# Design review: a nanobody against a bacterial VOC family protein

The target is a bacterial protein of the vicinal oxygen chelate (VOC) family. The site lies mostly on its β-strands and adjoining loops, and mixes aromatic and charged side chains.

Target sequence: MNAVKQILVPVSDMDAAVDFYTTRFGFPLKFRDGDRYAALDGGSVTIALTSGEESLAGASVTFSVVTADVGSLVAAARGAGVTVASDIAQGPHETRAVLRDRDGNPVVVYSKTT

Starting nanobody: QVQLVESGGGLVQAGGSLRLSCAASRRISDLYFMAWFRQAPGKEREFVAKIFWDDGSTTYGDSVKGRFTISRDKGKNTVYLQMDSLKPEDTAVYYCAAAEKGDSYADNYDIDYWGQGTQVTVSS

Predicted complex (target, then binder):
Amino acid sequence: MNAVKQILVPVSDMDAAVDFYTTRFGFPLKFRDGDRYAALDGGSVTIALTSGEESLAGASVTFSVVTADVGSLVAAARGAGVTVASDIAQGPHETRAVLRDRDGNPVVVYSKTT
Amino acid sequence: QVQLVESGGGLVQAGGSLRLSCAASRRISDLYFMAWFRQAPGKEREFVAKIFWDDGSTTYGDSVKGRFTISRDKGKNTVYLQMDSLKPEDTAVYYCAAAEKGDSYADNYDIDYWGQGTQVTVSS
């Protein structure tokens, strides 16, 4: 079963972004990994502030969908004419891709590598 | 209930070494990675190191790269953190963390279990 896990928010200045969300909205910082990633507790969902290679959809706010098989999902989407903005990237621990809906909104899809 | 139990914390002089251990109270059947985080007084909790359980590959936080080494013993469900060239800035509570494979996108940081922490104090 597919699941939405995080809202992904690309940022250019991690210190400023963490300060903005913690101060303006009171979202507690769960933890931080340098300038590349910060996890905020958004209540019902994690708000992931990302930079550099962690910003999988470029400058767009997006969300991540966990799926059991990225390859099958992307193949079906491509067969149905769905835009694949970033083709399948196979890493040692995850496989991921970026799709765009009909309105151009990015969706990050991934599965853990078995 | 899985509990993560850290040990090996203590007081050490700057330049010294310390080794932390973290063991699960029972086996985690579908372990994806184990990790260390730390939180100094008045500071945010920050990532220190992660080891993927199956292939043993590692990643490190920038401030500890080259000085700390994470390792694991799969048979004991135990992760270790060897801390060398310690600095006063490394003073913190160190937390063990674990993620299961049944979890989602979390290869980046969706933690299923947290330990209660062990204090490391580095004196100058």
């Amino acid at each position: 079963m597919n699941a939405v896990k995080q809202i992904l928010v690309p940022v250019s200045d991690m210190d400023a972004a963490v300060d903005f969300y913690t101060t303006r909205f009171g979202f507690p910082l769960k933890f931080r990994d340098g300038d590349r990633y910060a996890a905020l507790d958004g209540g019902s969902v994690t708000i992931a502030l990302t930079s550099g290679e962690e910003s999988l959809a470029g400058a767009s706010v997006t969300f991540s969908v966990v799926t059991a098989d990225v390859g099958s999902l992307v193949a079906a989407a491509r067969g149905a004419g769905v835009t694949v903005a970033s083709d399948i990237a196979q890493g040692p621990h995850e496989t991921r891709a970026v799709l765009r809906d009909r309105d151009g909104n990015p969706v990050v899809v991934y599965s853990k590598t078995t | 209930q899985v509990q993560l139990v850290e040990s090996g914390g203590g007081l050490v002089q700057a330049g010294g070494s310390l080794r932390l251990s973290c063991a699960a109270s029972r086996r985690i059947s579908d372990l994806y990675f184990m990790a260390w985080f730390r939180q100094a007084p008045g500071k945010e909790r920050e990532f220190v190191a992660k080891i993927f359980w199956d292939d043993g590959s590692t990643t490190y936080g920038d401030s500890v790269k080259g000085r700390f080494t994470i390792s694991r013993d799969k048979g004991k469900n135990t992760v270790y953190l060897q801390m060398d060239s310690l600095k006063p800035e490394d003073t913190a509570v160190y937390y063990c963390a674990a993620a299961e494979k049944g979890d989602s996108y979390a290869d980046n940081y969706d933690i299923d279990y947290w330990g209660q922490g062990t204090q490391v104090t580095v004196s100058s």

Numbering is sequential along each chain, with no antibody scheme. All structures and outcomes here come from computation, and none from experiment.

At the start, the nanobody's framework lies along target Leu29 to Asp33. CDR1 and CDR2 gather around target His93, while CDR3 reaches target Lys5, Asp33, Tyr37, Tyr110 and Lys112. Each candidate makes swaps in the parent, the best nanobody so far, and is compared with it.

## 1. Y32H + D107F

In CDR1, Tyr32 hydrogen-bonds to the backbone of target His93 and rests against His93 and Lys112. In CDR3, Asp107 grazes target Lys112.

The prediction is essentially unchanged, and the parent stays. His32 only brushes target His93, as Phe107 does target Gln6. The pose shifts, and binder Glu100 loses its backbone hydrogen bond to target Lys112. Binder Tyr105 gains contact with target Ser111 and Lys112, which may compensate.

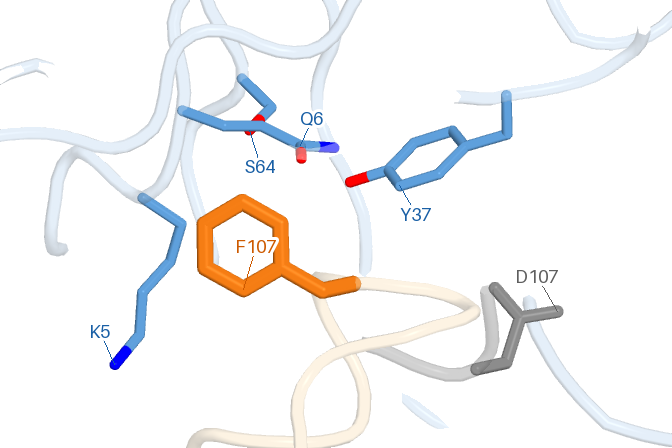
D107F, with the old side chain in gray, the new in orange, and target Lys5, Gln6, Tyr37 and Ser64 in blue. Dashes in these pictures mark polar contacts in a single prediction; the discussion ignores those that don't recur across predictions.

## 2. G102D + Y105K

In CDR3, Gly102 has no lasting contact. Tyr105 lies against target Leu56 and Tyr110, with a backbone hydrogen bond to the latter.

The modelled interaction gets stronger, and this candidate becomes the parent. Asp102 also finds no steady partner, while Lys105 lies against target Lys5. These contacts do not explain the gain.

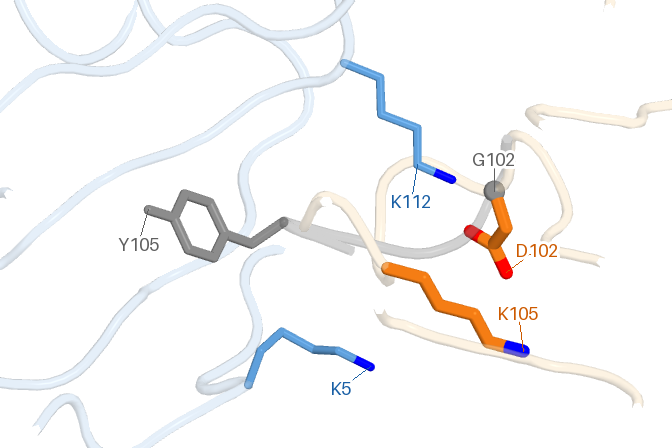
Y105K and G102D with target Lys5 and Lys112.

## 3. A106S + D107H + Y109R

In CDR3, Ala106 sits against target Val66, Tyr110, Ser111 and Lys112, and Asp107 skims target Gln6 and Glu94. Tyr109 contacts target Phe31, Asp33 and Tyr37, hydrogen-bonding to Asp33.

This candidate is predicted to bind better, and all three swaps carry forward. Ser106 hydrogen-bonds to target Lys112, and His107 hydrogen-bonds to target Gln6 and meets Tyr110. Arg109 forms salt bridges with target Asp33 and Glu54 while staying against Tyr37. New hydrogen bonds also join binder Arg45 to the backbone of target Lys30, and binder Asn108 to target Glu94. A positive charge between two carboxylates is a plausible reason, though no swap is tested alone.

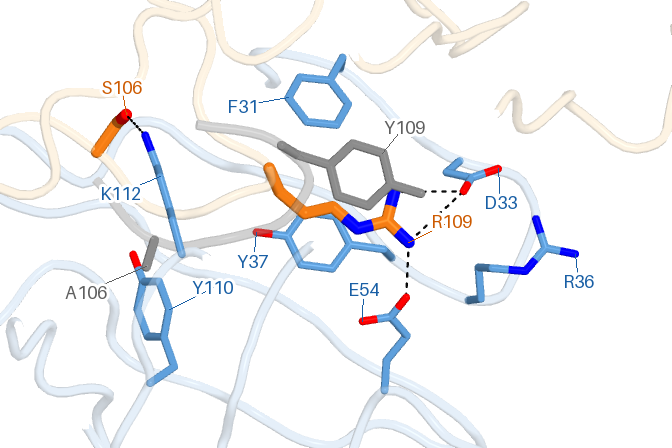
Y109R and A106S with target Asp33, Tyr37, Glu54 and Lys112.

## 4. D103T + S106G

Asp103, which began in a salt bridge with target Lys5, now only brushes target Val66 and Lys112. Ser106 hydrogen-bonds to that same Lys112.

The pair comes out ahead in the prediction and gives the new parent. Thr103 settles against target Val66, Thr67 and Ser111 and hydrogen-bonds to the Lys112 backbone, while Gly106 makes only glancing contacts. Threonine's methyl and hydroxyl probably suit this partly nonpolar patch, and glycine may give the loop room to settle.

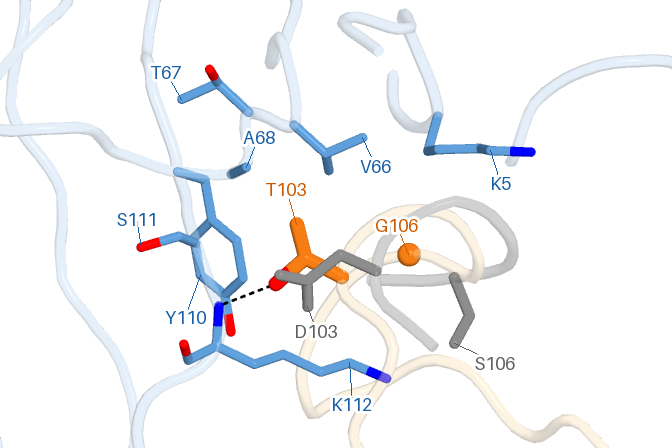
D103T and S106G with target Val66, Thr67, Ser111 and Lys112.

## 5. Y32F + F52K

Tyr32 and CDR2's Phe52 both rest against target His93, and Tyr32 also hydrogen-bonds to its backbone.

The swaps are expected to reduce affinity sharply and are dropped. No reliable pose emerges, so the new contacts are unknown. Losing the tyrosine hydroxyl, or trading an aromatic ring for a charge, could disrupt the cluster around target His93.

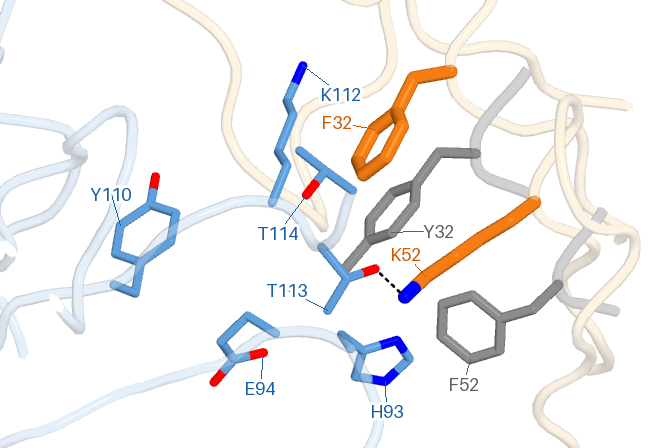
Y32F and F52K with target His93, Glu94 and Lys112.

## 6. H107I + R109Y

His107 lies against target Gln6, Ser64 and Tyr110, and now hydrogen-bonds to Ser64. Arg109 bridges target Asp33 and Glu54.

The modelled interaction gets much weaker, so the parent stands. Ile107 keeps target Gln6 and Tyr110 but loses Ser64. Tyr109 recovers its original contacts, without salt bridges. Binder Arg45 and Asn108 lose their bonds to target Lys30 and Glu94, and binder Lys101 leaves target Thr114. Packing seems a poor substitute for the lost polar pairings.

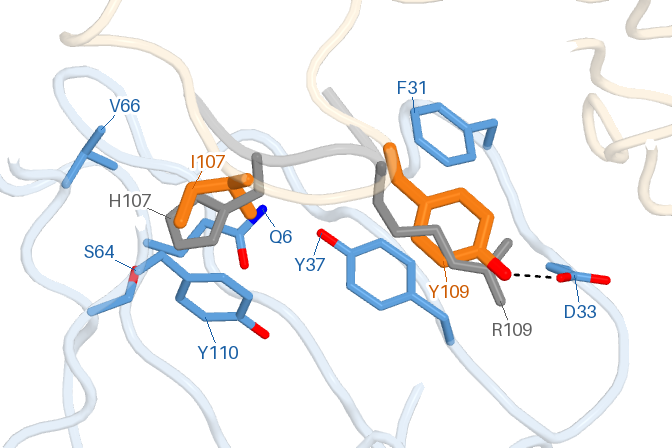
H107I and R109Y with target Gln6, Asp33, Tyr37 and Ser64.

## 7. Y32D + D55H + K105R

Tyr32 and CDR2's Asp55 both touch and hydrogen-bond to target His93. Lys105 by now only grazes target Lys5 and Lys112.

This candidate falls far behind in the prediction and is set aside. Its placement on the target is uncertain. Changing two partners of target His93 is a likely cause, but Arg105 may contribute.

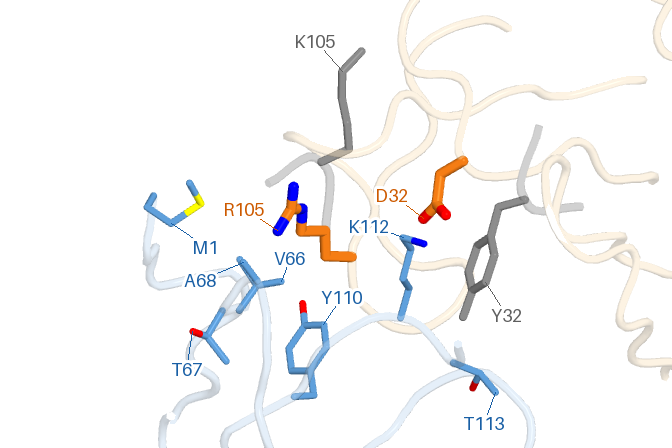
Y32D and K105R with target Val66, Tyr110 and Lys112.

## 8. D54L + D102E + R109M

Asp54 in CDR2 has no steady partner, and Asp102 skims target Lys112. Arg109 pairs with target Asp33 and Glu54.

Predicted binding is far worse, and the parent is kept. Leu54 just reaches target Thr114, Glu102 holds no contact, and Met109 lies against target Phe31. Binder His107 picks up target Tyr37 and Glu54, but binder Asn108 loses its bonds to target Glu94 and Tyr110, and binder Arg45 its bond to target Lys30. Methionine is long but uncharged, so the missing salt bridges probably matter.

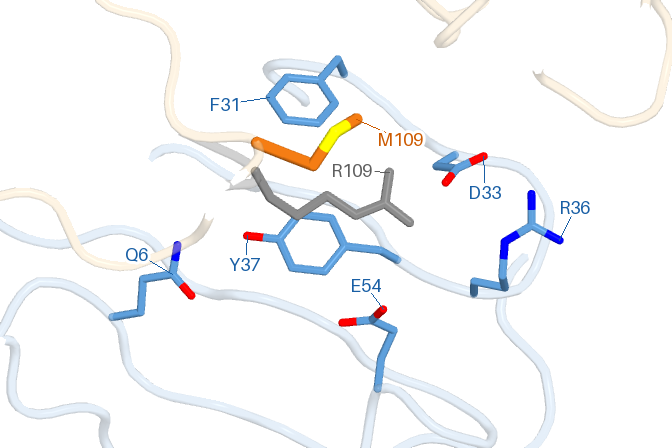
R109M with target Phe31, Asp33, Tyr37 and Glu54.

## 9. F52N + D54E + D55E

In CDR2, Phe52 and Asp55 contact target His93, while Asp54 has no regular contact.

These swaps are expected to hurt badly, and none is kept. The complex cannot be modelled with confidence. Both acidic positions keep their charge, which points to the lost ring or the longer side chains as possible causes.

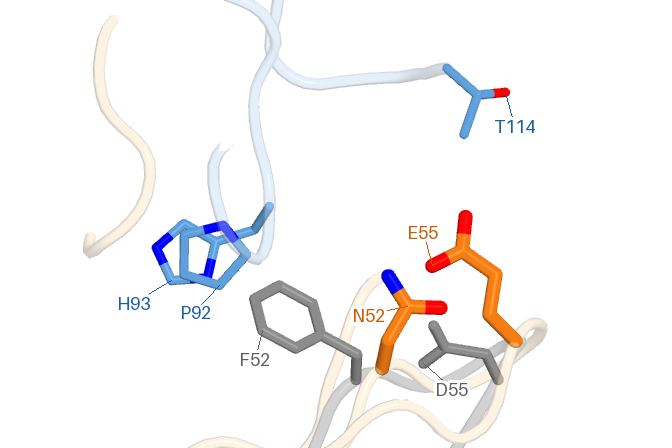
D55E and F52N with target Pro92, His93 and Thr114.

## 10. G106M + D110F

In CDR3, Gly106 lightly touches target Lys5, Val66, Tyr110 and Lys112. Binder Asp110 brushes target Lys5, Gln6 and Thr46.

The candidate is predicted to bind much worse and is discarded. No dependable pose is available to show why. Bulky side chains may crowd the loop, or the loop may rely on glycine's flexibility or aspartate's charge.

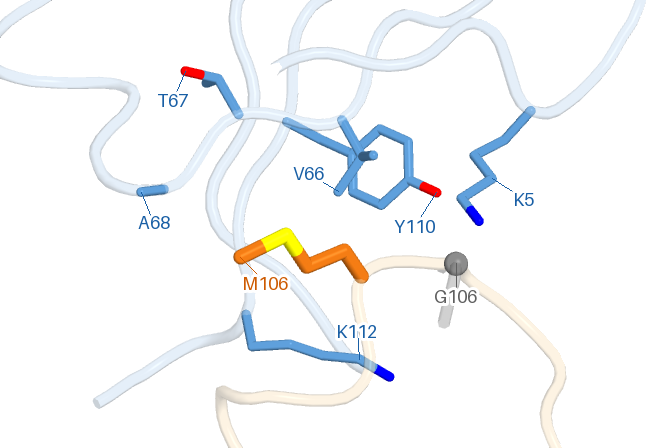
G106M with target Lys5, Val66, Tyr110 and Lys112.

## 11. D55E + S57G

Asp55 and Ser57, both in CDR2, each hydrogen-bond to target His93.

The modelled interaction becomes far weaker, leaving the parent in place. The pose is uncertain, but glycine has no hydroxyl and glutamate carries its carboxylate farther out. Either could spoil closely spaced hydrogen bonds to the histidine.

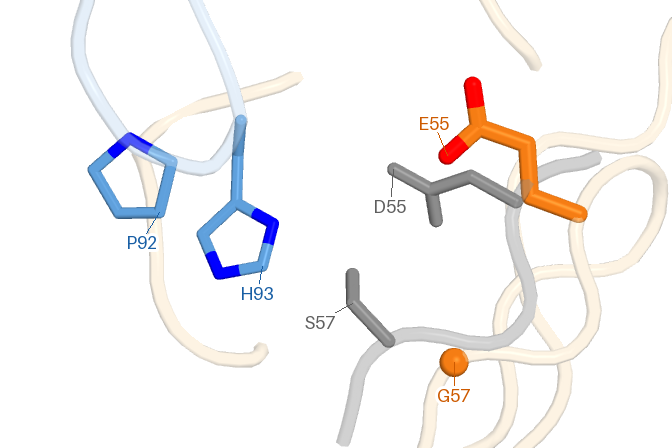
D55E and S57G with target Pro92 and His93.

## 12. R109I + D110Y

Arg109 rests on target Tyr37 and bridges target Asp33 and Glu54. Binder Asp110 grazes target Lys5, Gln6 and Thr46.

A large loss of affinity is predicted, and the swaps are dropped. Ile109 meets target Phe31, and the new tyrosine only skims target Lys5 and Thr46. The pose shifts, with binder His107 leaving target Gln6 and Tyr110 for Glu54. New contacts from binder Gly106 and Asn108 apparently cannot make up for the losses, which again include the salt bridges.

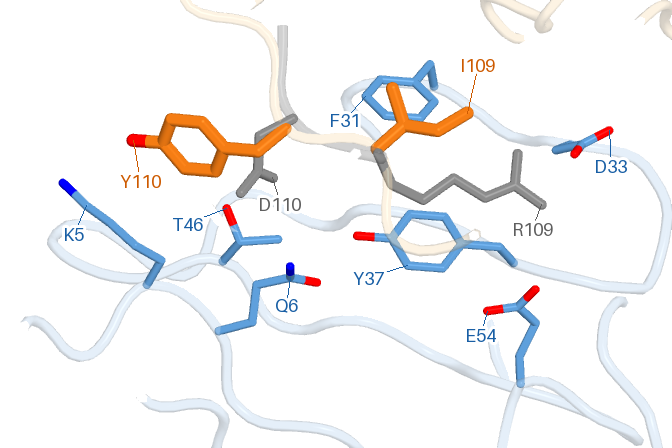
R109I and D110Y with target Lys5, Phe31, Asp33, Thr46 and Glu54.

## 13. E100S + T103G

In CDR3, Glu100 makes a backbone hydrogen bond to target Lys112. Thr103 sits against target Val66, Thr67 and Ser111 and bonds to the Lys112 backbone.

The pair comes out far behind in the prediction and is not retained. Ser100 preserves its backbone bond, but Gly103 keeps only a slight touch on target Val66, and binder Arg45 loses target Lys30. Removing threonine's side chain is the likelier cause, although Glu100's charge may also count.

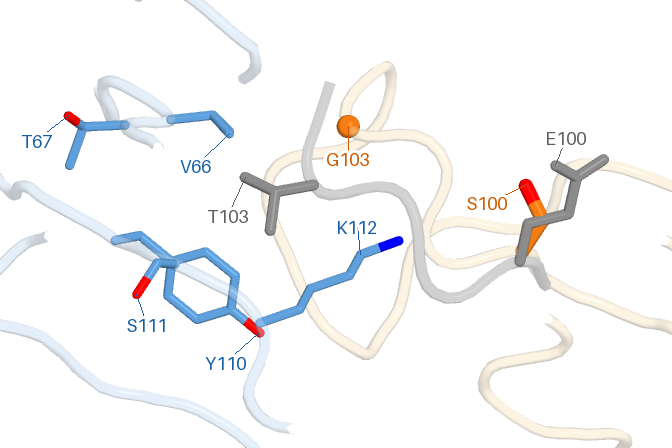
T103G and E100S with target Val66, Thr67, Ser111 and Lys112.

## 14. D54S + D102S

Asp54 makes no lasting contact, and Asp102 only grazes target Lys112.

The swaps are expected to reduce affinity greatly, so the parent remains. No trustworthy pose results, and the parent's contacts do not explain the loss. Loop shape or longer-range electrostatics may be involved.

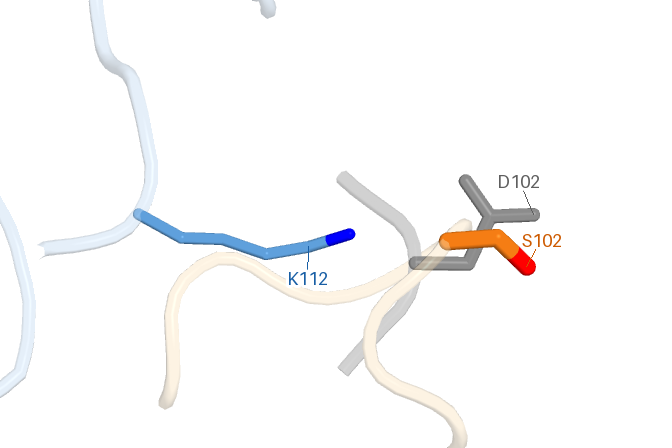
D102S with target Lys112.

## 15. F52K + T103D + R109Y

Phe52 rests on target His93, and Thr103 on the patch around target Val66. Arg109 pairs with target Asp33 and Glu54.

This candidate is predicted to bind far worse and is set aside. It has no reliable pose. Three separate contact regions change at once, and any of them could be responsible.

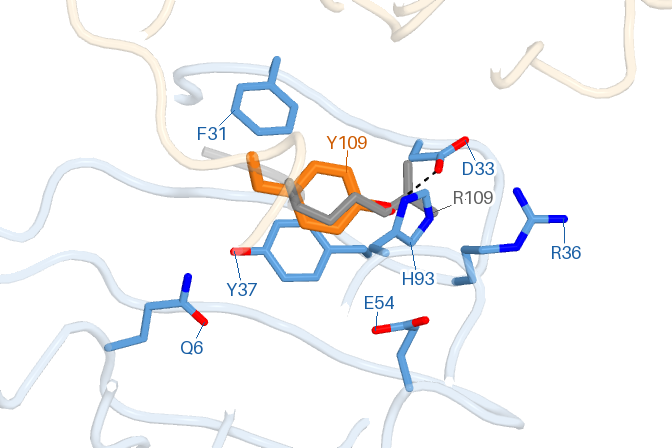
R109Y with target Phe31, Asp33, Tyr37 and Glu54.

## 16. Y32T + D102S + S104Y

Tyr32 contacts target His93 and Lys112, and Asp102 brushes that lysine. In CDR3, Ser104 makes a backbone hydrogen bond to target Lys5.

The modelled interaction is much weaker, and the parent stays. Tyr104 reaches target Met1 and Val66, hydrogen-bonding to the Met1 backbone, and Ser102 still brushes target Lys112. Thr32 has no steady contact. Binder Asp55 loses its packing with target His93, and binder Glu100 and Arg45 lose their bonds to target Lys112 and Lys30. Threonine is probably too short to stand in for Tyr32.

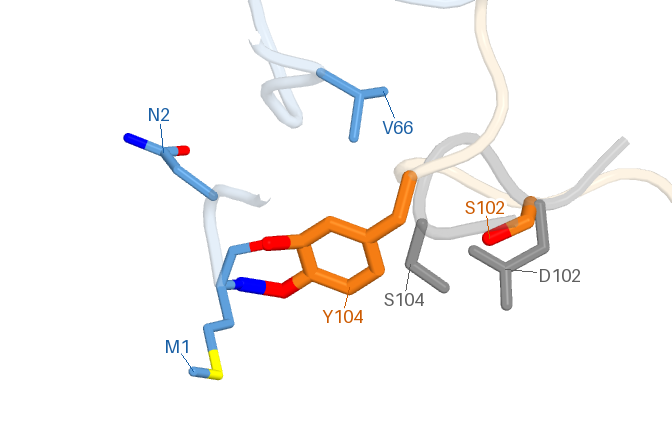
S104Y and D102S with target Met1, Asn2 and Val66.

## The best design and what the target wants

Candidate 4 is the best overall, with a confidently modelled interface and far better predicted binding than the start. It carries G102D + D103T + Y105K + A106G + D107H + Y109R, all in CDR3.

Final sequence: QVQLVESGGGLVQAGGSLRLSCAASRRISDLYFMAWFRQAPGKEREFVAKIFWDDGSTTYGDSVKGRFTISRDKGKNTVYLQMDSLKPEDTAVYYCAAAEKDTSKGHNRDIDYWGQGTQVTVSS

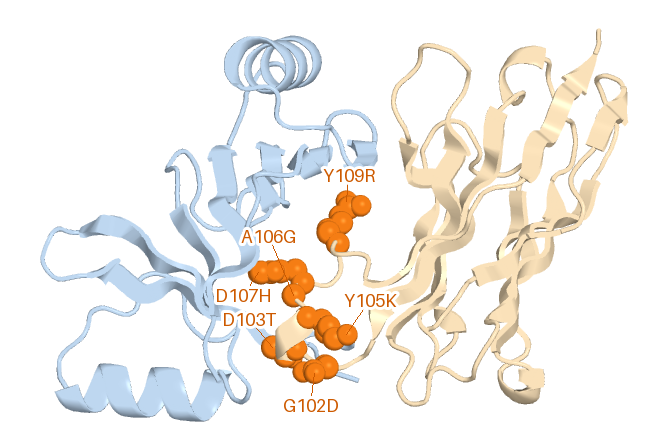
The final complex, with the target in pale blue, the binder in pale orange and side chains that differ from the start as orange spheres.

Every candidate combines swaps, so preferences at single positions are inferences. In CDR3, the predictions favor Arg109, a positive charge facing target Asp33 and Glu54. They also favor Thr103, small and able to both pack and hydrogen-bond near target Val66 and Lys112, and His107, a polar ring beside target Gln6, Ser64 and Tyr110. Binder position 106 appears to suit a very small residue.

Around target His93, they favor the binder's original aromatic Tyr32 and Phe52 and its short hydrogen-bonding Asp55 and Ser57. The framework is never varied but supplies much of the modelled interface. Binder Phe37, Arg45 and Trp114 cover target Phe31, binder Arg45 and Phe47 pair backbones with target Arg32, and binder Glu44 and Asp62 form salt bridges with target Arg32 and Arg36.

The predictions argue against uncharged residues at binder position 109, removing the side chain at 103, adding bulk at 106 and 110 together, and disturbing the partners of target His93. They also favor keeping binder Asp54 and Asp102, whose joint replacement is costly even though they hardly touch the target.